# Side-chain swaps in a nanobody modelled against an Mrr-like N-terminal domain

The target is a bacterial restriction system protein containing an Mrr-like N-terminal domain.

Target sequence, possibly one domain of the protein: MTRYDLPDILYKAIKDMGGQTNIIDVCKYVWEKYKTDLQHSGDLFYSWQYDIRWAATELRKSGRMKAAEISPRGIWEIV

Starting nanobody, numbered sequentially along the chain: DVQLVESGGGLVQPGGSLRLSCAASESLSDFILVAWYRQGPGEQRELVAVIAYDGTTKYADSVKGRFTISRDNAKNMVYLLMSNLRPEDTAVYYCNRNAFSPWGQGTQVTVSS

Predicted structure:
């Protein structure tokens, strides 16, 4: 698994959680579902929480996630 | 702001044991990973052990079988039990939230005969 897998993973995680969630809960969801893959992904194991914030930016650029100023503080929402 | 405070270091003979404590000022349940690092004289800071909120652990090869990381989310504590200590384990030990948080002051462990 690489950082470039994270945008689709993040989108699906938010969708599975009802289309909106707080950042901490989505990170726990991603850890619980992908922890085996993360443990075998080299440096991504340590950086993935940082990289998932980049993945949110990518989803916003592509129009799949609401802009940060639209969503409540600390909440990520898909379109 | 969450602060992590290290304690439990000291001077110990080779083969001895110490337990380090990492206390958080707020809930640790919001932290996916908490890790112990160490920095020896003239060395770069290196990862020693990691524990996830679900109890999943990972250890550096140099400490496998000698060190045990554990976590008590109800008490907001992470521990590092160090056994069979060697002079090369001498370092300042730090706990941190996945290496991107500010570092604490650390706790000195000195293993010397």
């Amino acid at each position: 698994m690489t950082r470039y897998d994270l945008p689709d993973i993040l989108y699906k995680a938010i969708k599975d959680m009802g289309g909106q969630t707080n950042i901490i809960d989505v990170c726990k969801y991603v850890w619980e579902k992908y922890k085996t893959d993360l443990q075998h992904s080299g440096d991504l194991f340590y950086s993935w929480q940082y990289d998932i914030r980049w993945a949110a930016t990518e989803l916003r650029k592509s129009g799949r996630m609401k802009a940060a100023e639209i969503s409540p503080r600390g909440i990520w929402e898909i379109v | 702001d969450v602060q992590l405070v290290e304690s439990g270091g000291g001077l110990v003979q080779p083969g001895g044991s110490l337990r380090l404590s990492c206390a958080a000022s707020e809930s640790l349940s919001d932290f996916i990973l908490v890790a112990w690092y160490r920095q020896g004289p003239g060395e770069q800071r290196e990862l020693v052990a990691v524990i996830a909120y679900d109890g999943t652990t990972k250890y550096a090869d140099s400490v496998k079988g000698r060190f045990t990381i554990s976590r008590d989310n109800a008490k907001n504590m992470v521990y590092l039990l160090m056994s069979n200590l060697r002079p090369e384990d001498t370092a300042v030990y730090y706990c941190n939230r996945n290496a991107f948080s500010p570092w604490g002051q650390g706790t000195q462990v000195t293993v010397s005969s």

All structures and outcomes described here come from a structure prediction model, and none has been tested by experiment.

Round 1. The first swap is K to R at position 58, in the binder's CDR2. The starting design, which serves as the first baseline, has no reliable placement on the target, so K58 has no known partners. Computed binding stays about level. R58 only grazes the target's Q39 and F45, and exchanging one long, positive side chain for another probably adds too little to matter. The baseline is unchanged.

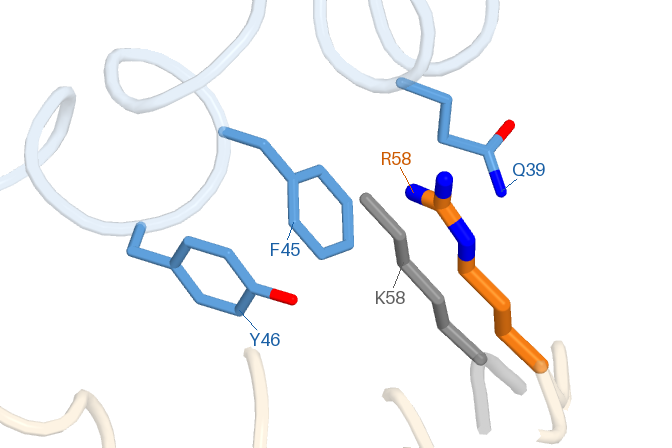
The K to R swap at binder position 58 near target Q39, F45 and Y46, with the old side chain in gray, the new one in orange and target residues in blue. Dashes in these pictures mark polar contacts in a single prediction; the text goes by what most predictions agree on, which may be fewer bonds.

Round 2. Two swaps are made together: I to K at position 32 in CDR1, and Y to S at position 53 in CDR2. Neither old residue has contacts that can be trusted. The variant ranks worse. It too lacks a dependable pose, so no contact explains the result, although both swaps remove nonpolar surface that might be useful for packing. Both are dropped.

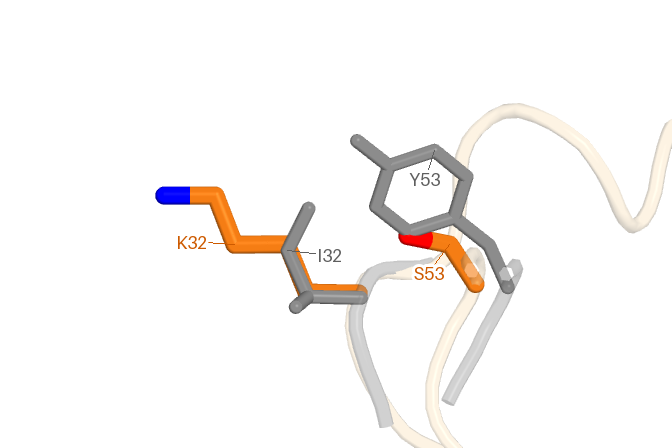
I to K at binder position 32 and Y to S at position 53, with the old binder laid onto the new pose and no target residue near enough to draw.

Round 3. The binder receives T to Y at position 56 in CDR2 and N to M at position 98 in CDR3, replacing small polar residues with no established partners. This design is more likely to bind, by the model, and it settles into a defined pose. Y56 lies against the target's W31, Q39 and F45, while M98 rests on the target's Y46. An aromatic ring and a flexible nonpolar chain both plausibly suit this aromatic surface, but the round cannot divide the credit. The pair enters the baseline.

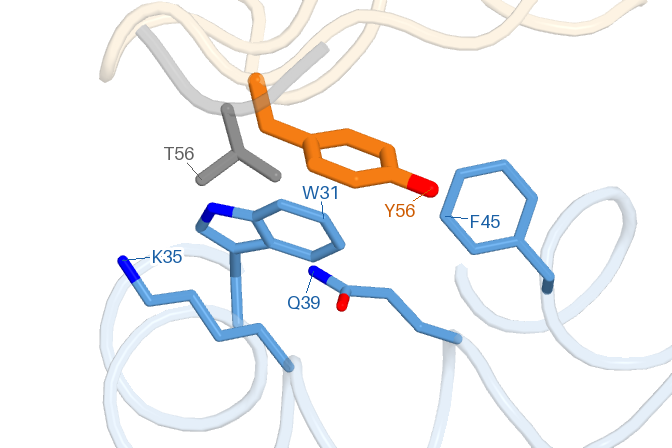
T to Y at binder position 56, shown with target W31, K35, Q39 and F45.

Round 4. The swap is D to M at position 30 in CDR1, where the aspartate packs against the target's I24 and forms a salt bridge with its K28. The change is predicted to be tolerated, with no clear gain. M30 keeps the I24 contact and gives up the salt bridge, while the binder's L33 reaches target W48 and its M98 reaches target F45. The added packing may offset the lost charge pair. The baseline retains D30.

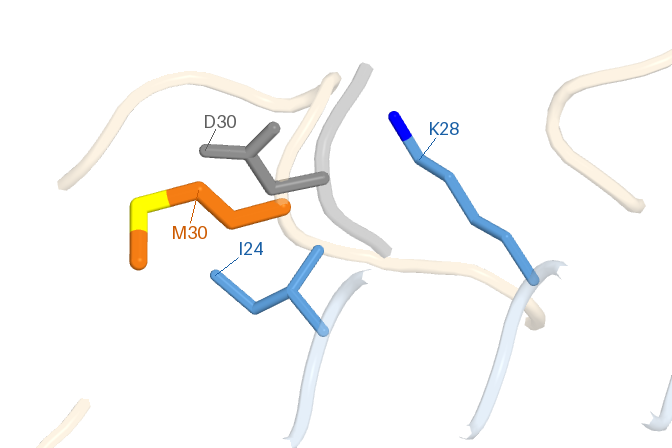
D to M at binder position 30, beside target I24 and K28.

Round 5. Next comes I to G at position 32. The isoleucine sits in the middle of the interface, against the target's C27, K28, W31, W48 and Q49. Computed binding goes down sharply. The model can no longer place the binder with confidence. Glycine has no side chain to fill the space between these helical residues, and it may also loosen CDR1. I32 is kept.

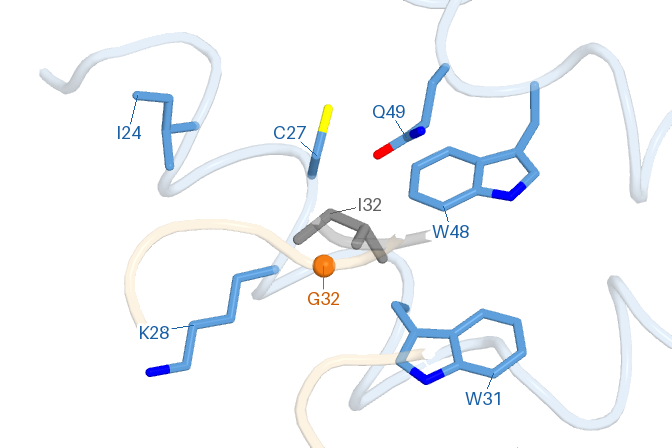
I to G at binder position 32, among target I24, C27, K28, W31, W48 and Q49.

Round 6. Neighbouring CDR1 residues change together, I to V at position 32 and L to F at position 33. I32 occupies the site just described, and L33 touches only the target's W31. The variant outperforms the baseline in silico by a wide margin. V32 keeps all of isoleucine's partners despite being smaller, and F33 spans target W31, F45 and W48. The phenyl ring probably fits this aromatic cluster more fully than leucine, perhaps with valine making room, though neither swap is tested alone. Both are carried forward.

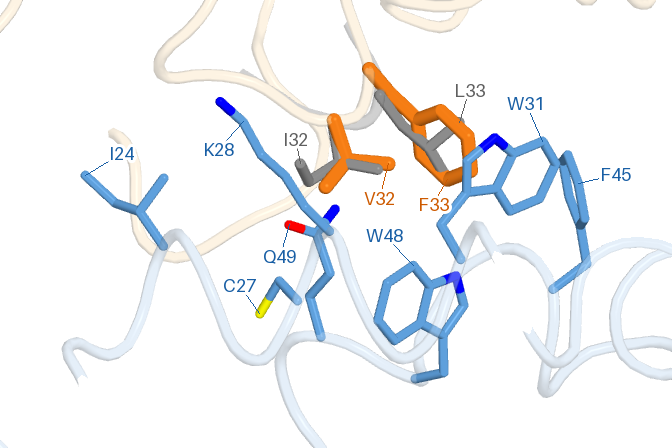
I to V at binder position 32 and L to F at position 33, with target I24, C27, K28, W31, F45, W48 and Q49.

Round 7. In CDR3, the swap is F to G at position 100, whose ring leans on the target's R53. It is predicted to be advantageous. G100 makes only glancing contact with the target's Y50, so new packing does not account for the gain. Removing a bulky group, or allowing the backbone more freedom, may let the loop sit more comfortably. G100 joins the baseline.

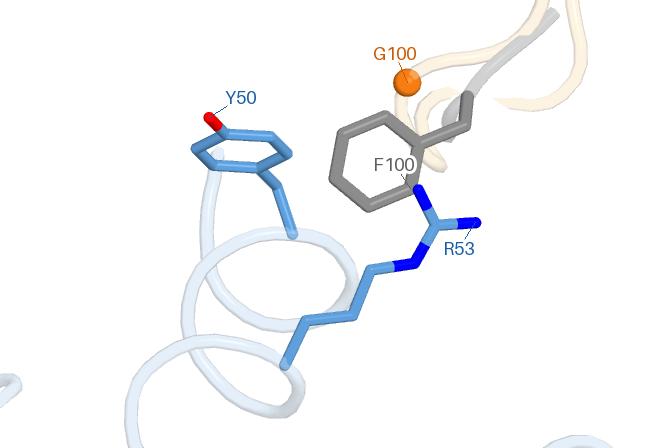
F to G at binder position 100, near target Y50 and R53.

Round 8. The swap is Y to K at position 56, where the tyrosine covers the target's W31, Q39 and F45. The resulting design is much less likely to bind, by the model. K56 still touches W31, but it leaves Q39 and F45 and lies against the target's K35. The likely cost is twofold: a broad packing surface disappears, and a positive charge arrives beside another. Y56 stays.

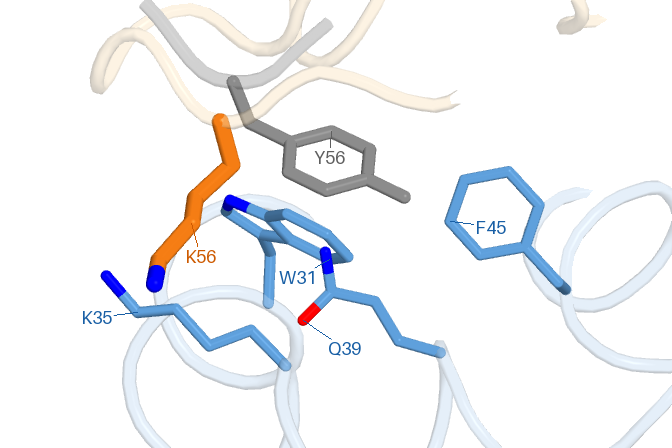
Y to K at binder position 56, with target W31, K35, Q39 and F45.

Round 9. This round combines D to V at position 54 in CDR2 with M to N at position 98. D54 packs on and hydrogen-bonds to the target's W31, and forms a salt bridge with its K35. M98 contacts target Y46 and makes a backbone hydrogen bond to Q49. The variant ranks far worse. No reliable pose remains. Valine cannot supply the polar bonds of aspartate, and asparagine offers less nonpolar surface than methionine, so either swap could be responsible. Neither is kept.

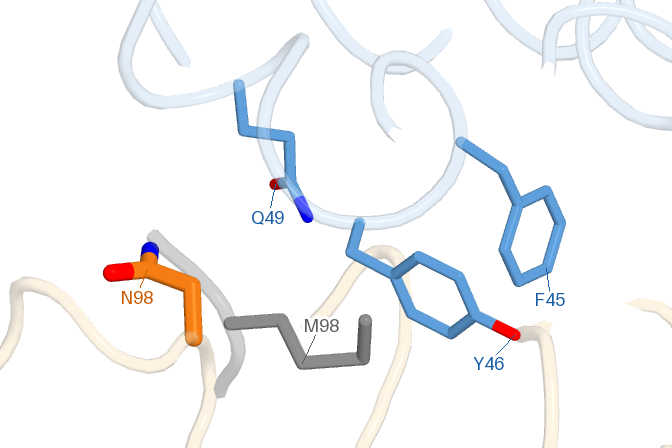
M to N at binder position 98, with the variant laid onto the earlier design's pose beside target F45, Y46 and Q49.

Round 10. Two CDR2 tyrosines are replaced, Y to N at position 53 and Y to L at position 56. Y53 rests on the target's K28 and W31 and hydrogen-bonds to its E32, while Y56 covers W31, Q39 and F45. In silico, the variant performs about as well as the baseline. N53 merely brushes K28 and W31, L56 holds W31 and Q39 but not F45, and the binder's V32 loses target Q49. This suggests that the E32 bond is dispensable and that a sizeable aliphatic residue can serve at 56, at least in this pairing. The baseline stands.

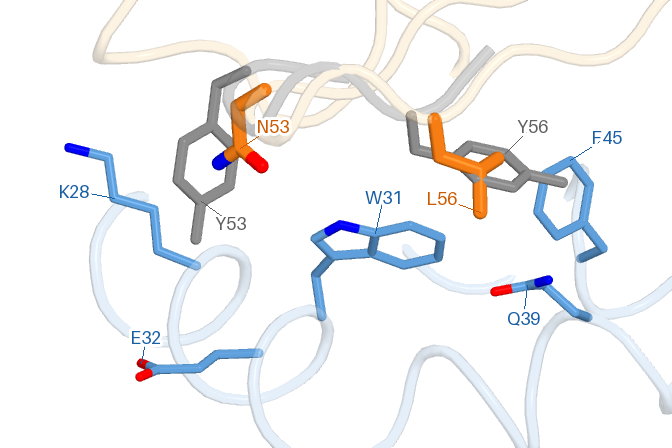
Y to N at binder position 53 and Y to L at position 56, with target K28, W31, E32, Q39 and F45.

Round 11. The swaps are F to L at position 33 and Y to E at position 53. F33 sits among the target's W31, F45 and W48, and Y53 contacts its K28, W31 and E32. Together they are predicted to be severely damaging. The binder adopts a different pose, with L33 on target I24 and C27, and E53 packed against target R53 in a salt bridge. Losing the ring may weaken the original fit, and glutamate may be unwelcome near the target's E32, but the effects cannot be separated. Both swaps are discarded.

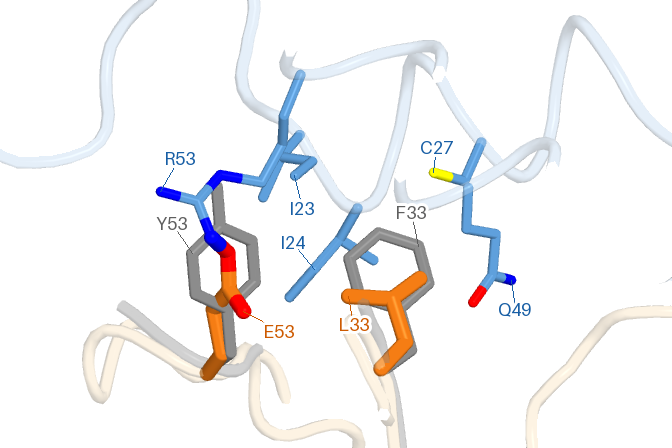
F to L at binder position 33 and Y to E at position 53, with the old binder laid onto the new pose near target I23, I24, C27, Q49 and R53.

Round 12. A single swap is made, D to S at position 54, at the residue that engages the target's W31 and K35. Computed binding falls steeply. The pose becomes uncertain, showing that a change here is enough by itself to unsettle the modelled complex. Serine can form hydrogen bonds, but it is shorter and uncharged, so the carboxylate's reach and its pairing with K35 are probably what matter. D54 remains.

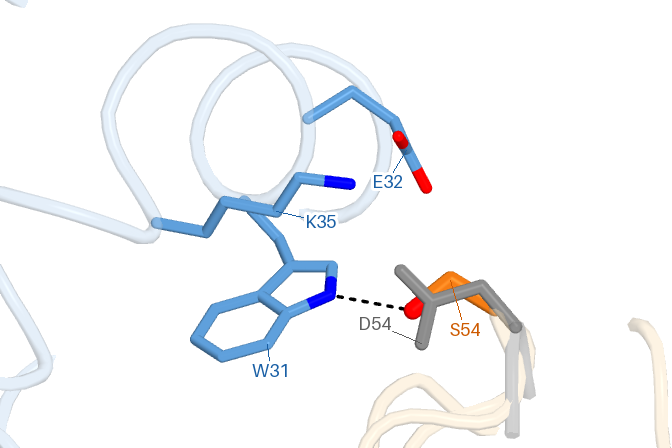
D to S at binder position 54, with target W31, E32 and K35.

Round 13. The swap Y to T at position 56 restores the starting residue in place of the ring that covers target W31, Q39 and F45. The variant underperforms in silico. T56 reaches only W31, and the binder's D54 stops packing against that same tryptophan. Threonine appears too short for the patch, though it avoids the charge that may have made lysine more costly. This reversal supports a real contribution from tyrosine in round 3, and Y56 is retained.

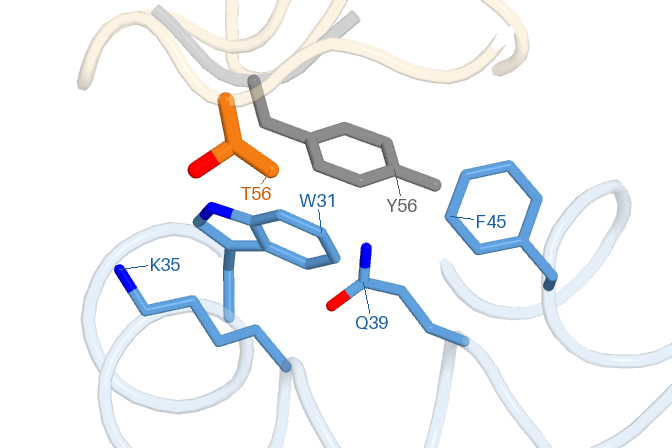
Y to T at binder position 56, shown with target W31, K35, Q39 and F45.

Round 14. Larger aromatics go into CDR2 through D to Y at position 54 and Y to W at position 56. The old residues share the target's W31, with D54 also bound to K35 and Y56 lying on Q39 and F45. By the model, binding becomes far less likely. The variant has no trustworthy placement. Loss of the aspartate could explain this alone, as in round 12, so little can be concluded about tryptophan at 56. The baseline is unchanged.

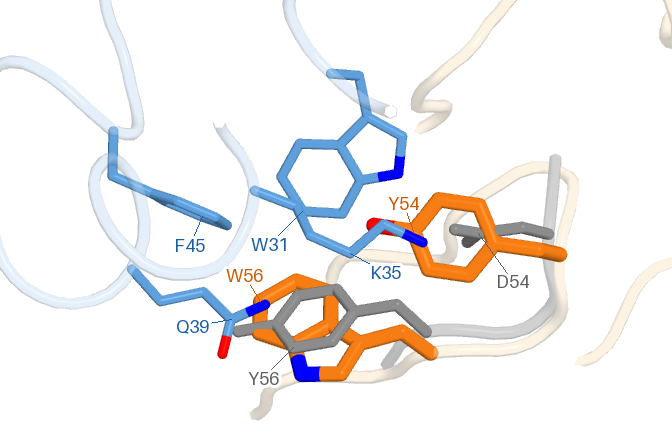
D to Y at binder position 54 and Y to W at position 56, with the variant laid onto the earlier design's pose near target W31, K35, Q39 and F45.

Round 15. The binder takes S to L at position 29 in CDR1 and M to F at position 98. S29 makes a backbone hydrogen bond to the target's K28, while M98 touches its Y46 and bonds through the backbone to Q49. This design ranks much worse. L29 preserves the bond to K28 and F98 still meets Y46, but the backbone bond from position 98 is lost, as is the packing of the binder's A99 on Q49. A rigid ring may displace CDR3, although these modest changes do not fully explain the drop and leucine may share the blame. Neither swap is adopted.

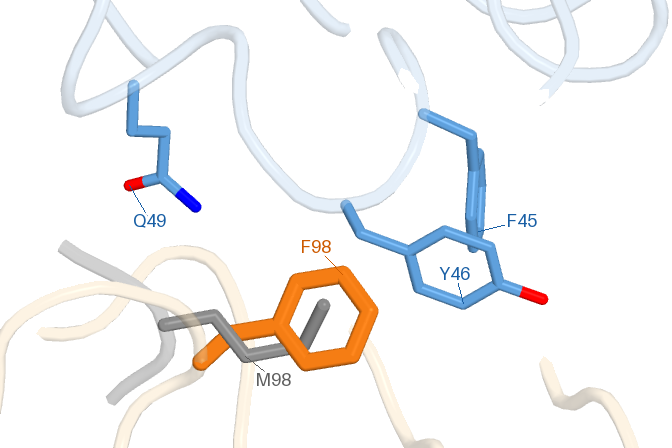
M to F at binder position 98, with target F45, Y46 and Q49.

Round 16. The swaps are F to I at position 31 in CDR1 and Y to I at position 53. The binder's F31 has no persistent contact with the target, whereas Y53 meets target K28, W31 and E32. Computed binding goes up. I31 likewise makes no lasting contact, and I53 packs only on K28. The binder's D30 regains its salt bridge with K28, while V32 loses its contact with target Q49 and M98 loses its backbone bond there. A compact nonpolar residue may suit the lysine's aliphatic stem and help position its charge, or I31 may act indirectly on the loop. Both swaps enter the baseline.

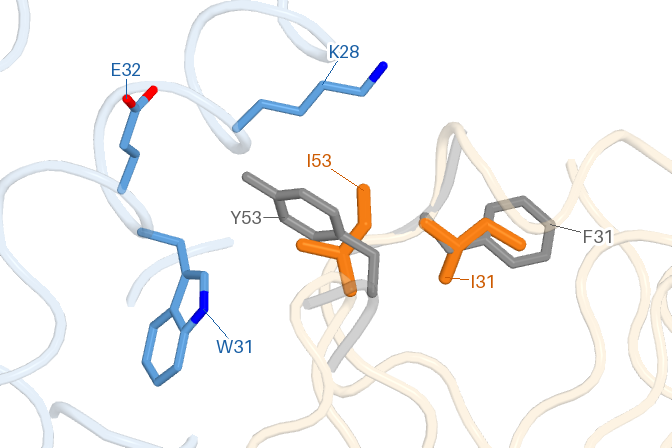
Y to I at binder position 53 and F to I at position 31, with target K28, W31 and E32.

Round 17. This round pairs D to N at position 30 with M to P at position 98. D30 touches the target's I24 and pairs with its K28, and M98 rests on its Y46. The combination is predicted to be damaging. N30 keeps I24 but exchanges the salt bridge for a hydrogen bond, and P98 scarcely reaches Y46. The binder's V50 picks up Y46, while its R97 loses a backbone bond to target Q49. Since round 4 tolerated losing the salt bridge, proline's constraint on CDR3 is a plausible cause, though it is not isolated. D30 and M98 stay.

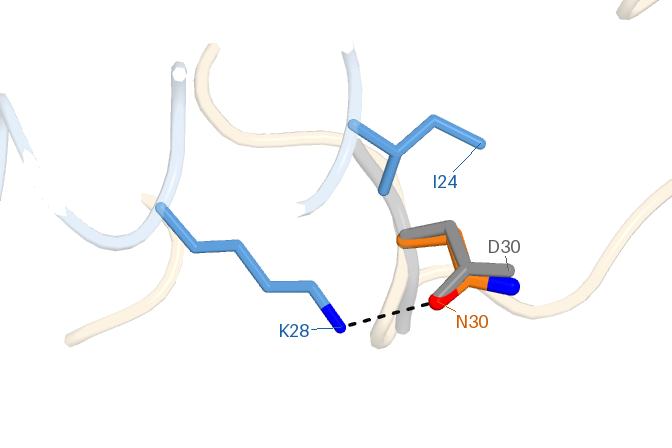
D to N at binder position 30, beside target I24 and K28.

Round 18. The swaps are D to H at position 54 and Y to F at position 56, replacing the aspartate that holds target W31 and K35 and the tyrosine that covers W31, Q39 and F45. The variant underperforms badly in silico. The model finds no convincing pose. Phenylalanine removes only a hydroxyl, whereas histidine removes the negative charge, so position 54 is the likelier cause, consistent with every other replacement there. Both swaps are dropped.

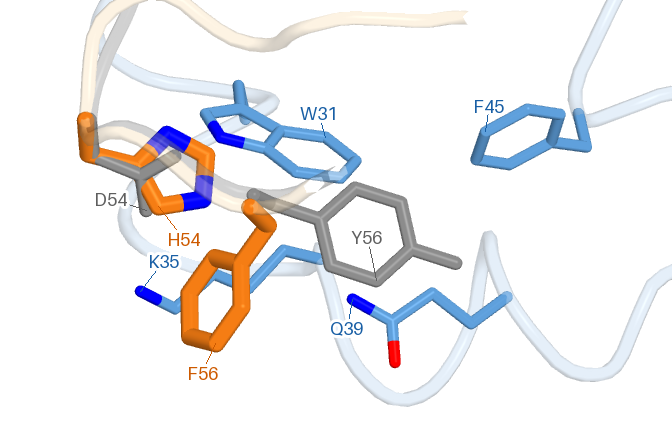
D to H at binder position 54 and Y to F at position 56, with the variant laid onto the earlier design's pose near target W31, K35, Q39 and F45.

The best design overall is the baseline from round 16. It ranks far better than the start and has a confidently predicted interface. It carries F to I at position 31, I to V at 32, L to F at 33, Y to I at 53, T to Y at 56, N to M at 98 and F to G at 100.

Final sequence: DVQLVESGGGLVQPGGSLRLSCAASESLSDIVFVAWYRQGPGEQRELVAVIAIDGYTKYADSVKGRFTISRDNAKNMVYLLMSNLRPEDTAVYYCNRMAGSPWGQGTQVTVSS

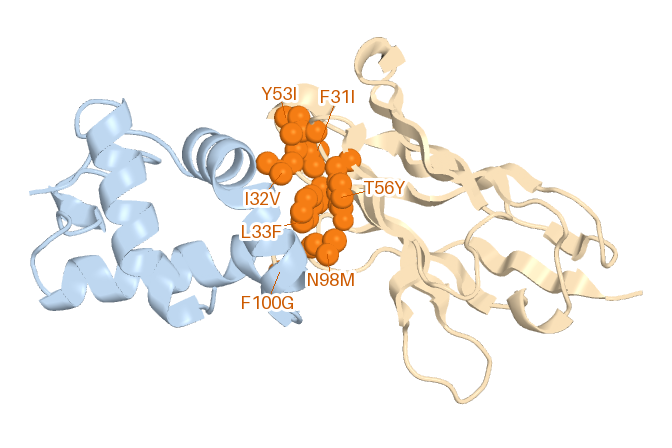
The whole final complex, with the target in pale blue, the binder in pale orange and the side chains that differ from the start as orange spheres.

The predictions favor a binder that covers the target's helical, aromatic surface of W31, F45, Y46 and W48 with nonpolar side chains. At its centre, they favor a branched aliphatic residue at binder position 32 and phenylalanine at 33. Position 56 calls for a sizeable uncharged residue, with tyrosine best supported and leucine tolerated in one pairing. Flexible methionine at 98 suits target Y46, which the binder's K58 and framework L47 also contact.

Around this core, the clearest preference is for aspartate at binder position 54, which links the target's W31 and K35. Every variant lacking it loses its pose. Target K28 is met by the binder's S29 backbone, D30 and I53, where there appears to be more latitude. The binder's R97 backbone and A99 hold target Q49, and glycine is favored over phenylalanine at 100.

The predictions argue against removing the side chain at 32, placing lysine or threonine at 56, and replacing D54. More tentatively, because these swaps are tried only in pairs, they disfavor leucine at 29, a return to leucine at 33, glutamate at 53, and asparagine, phenylalanine or proline at 98.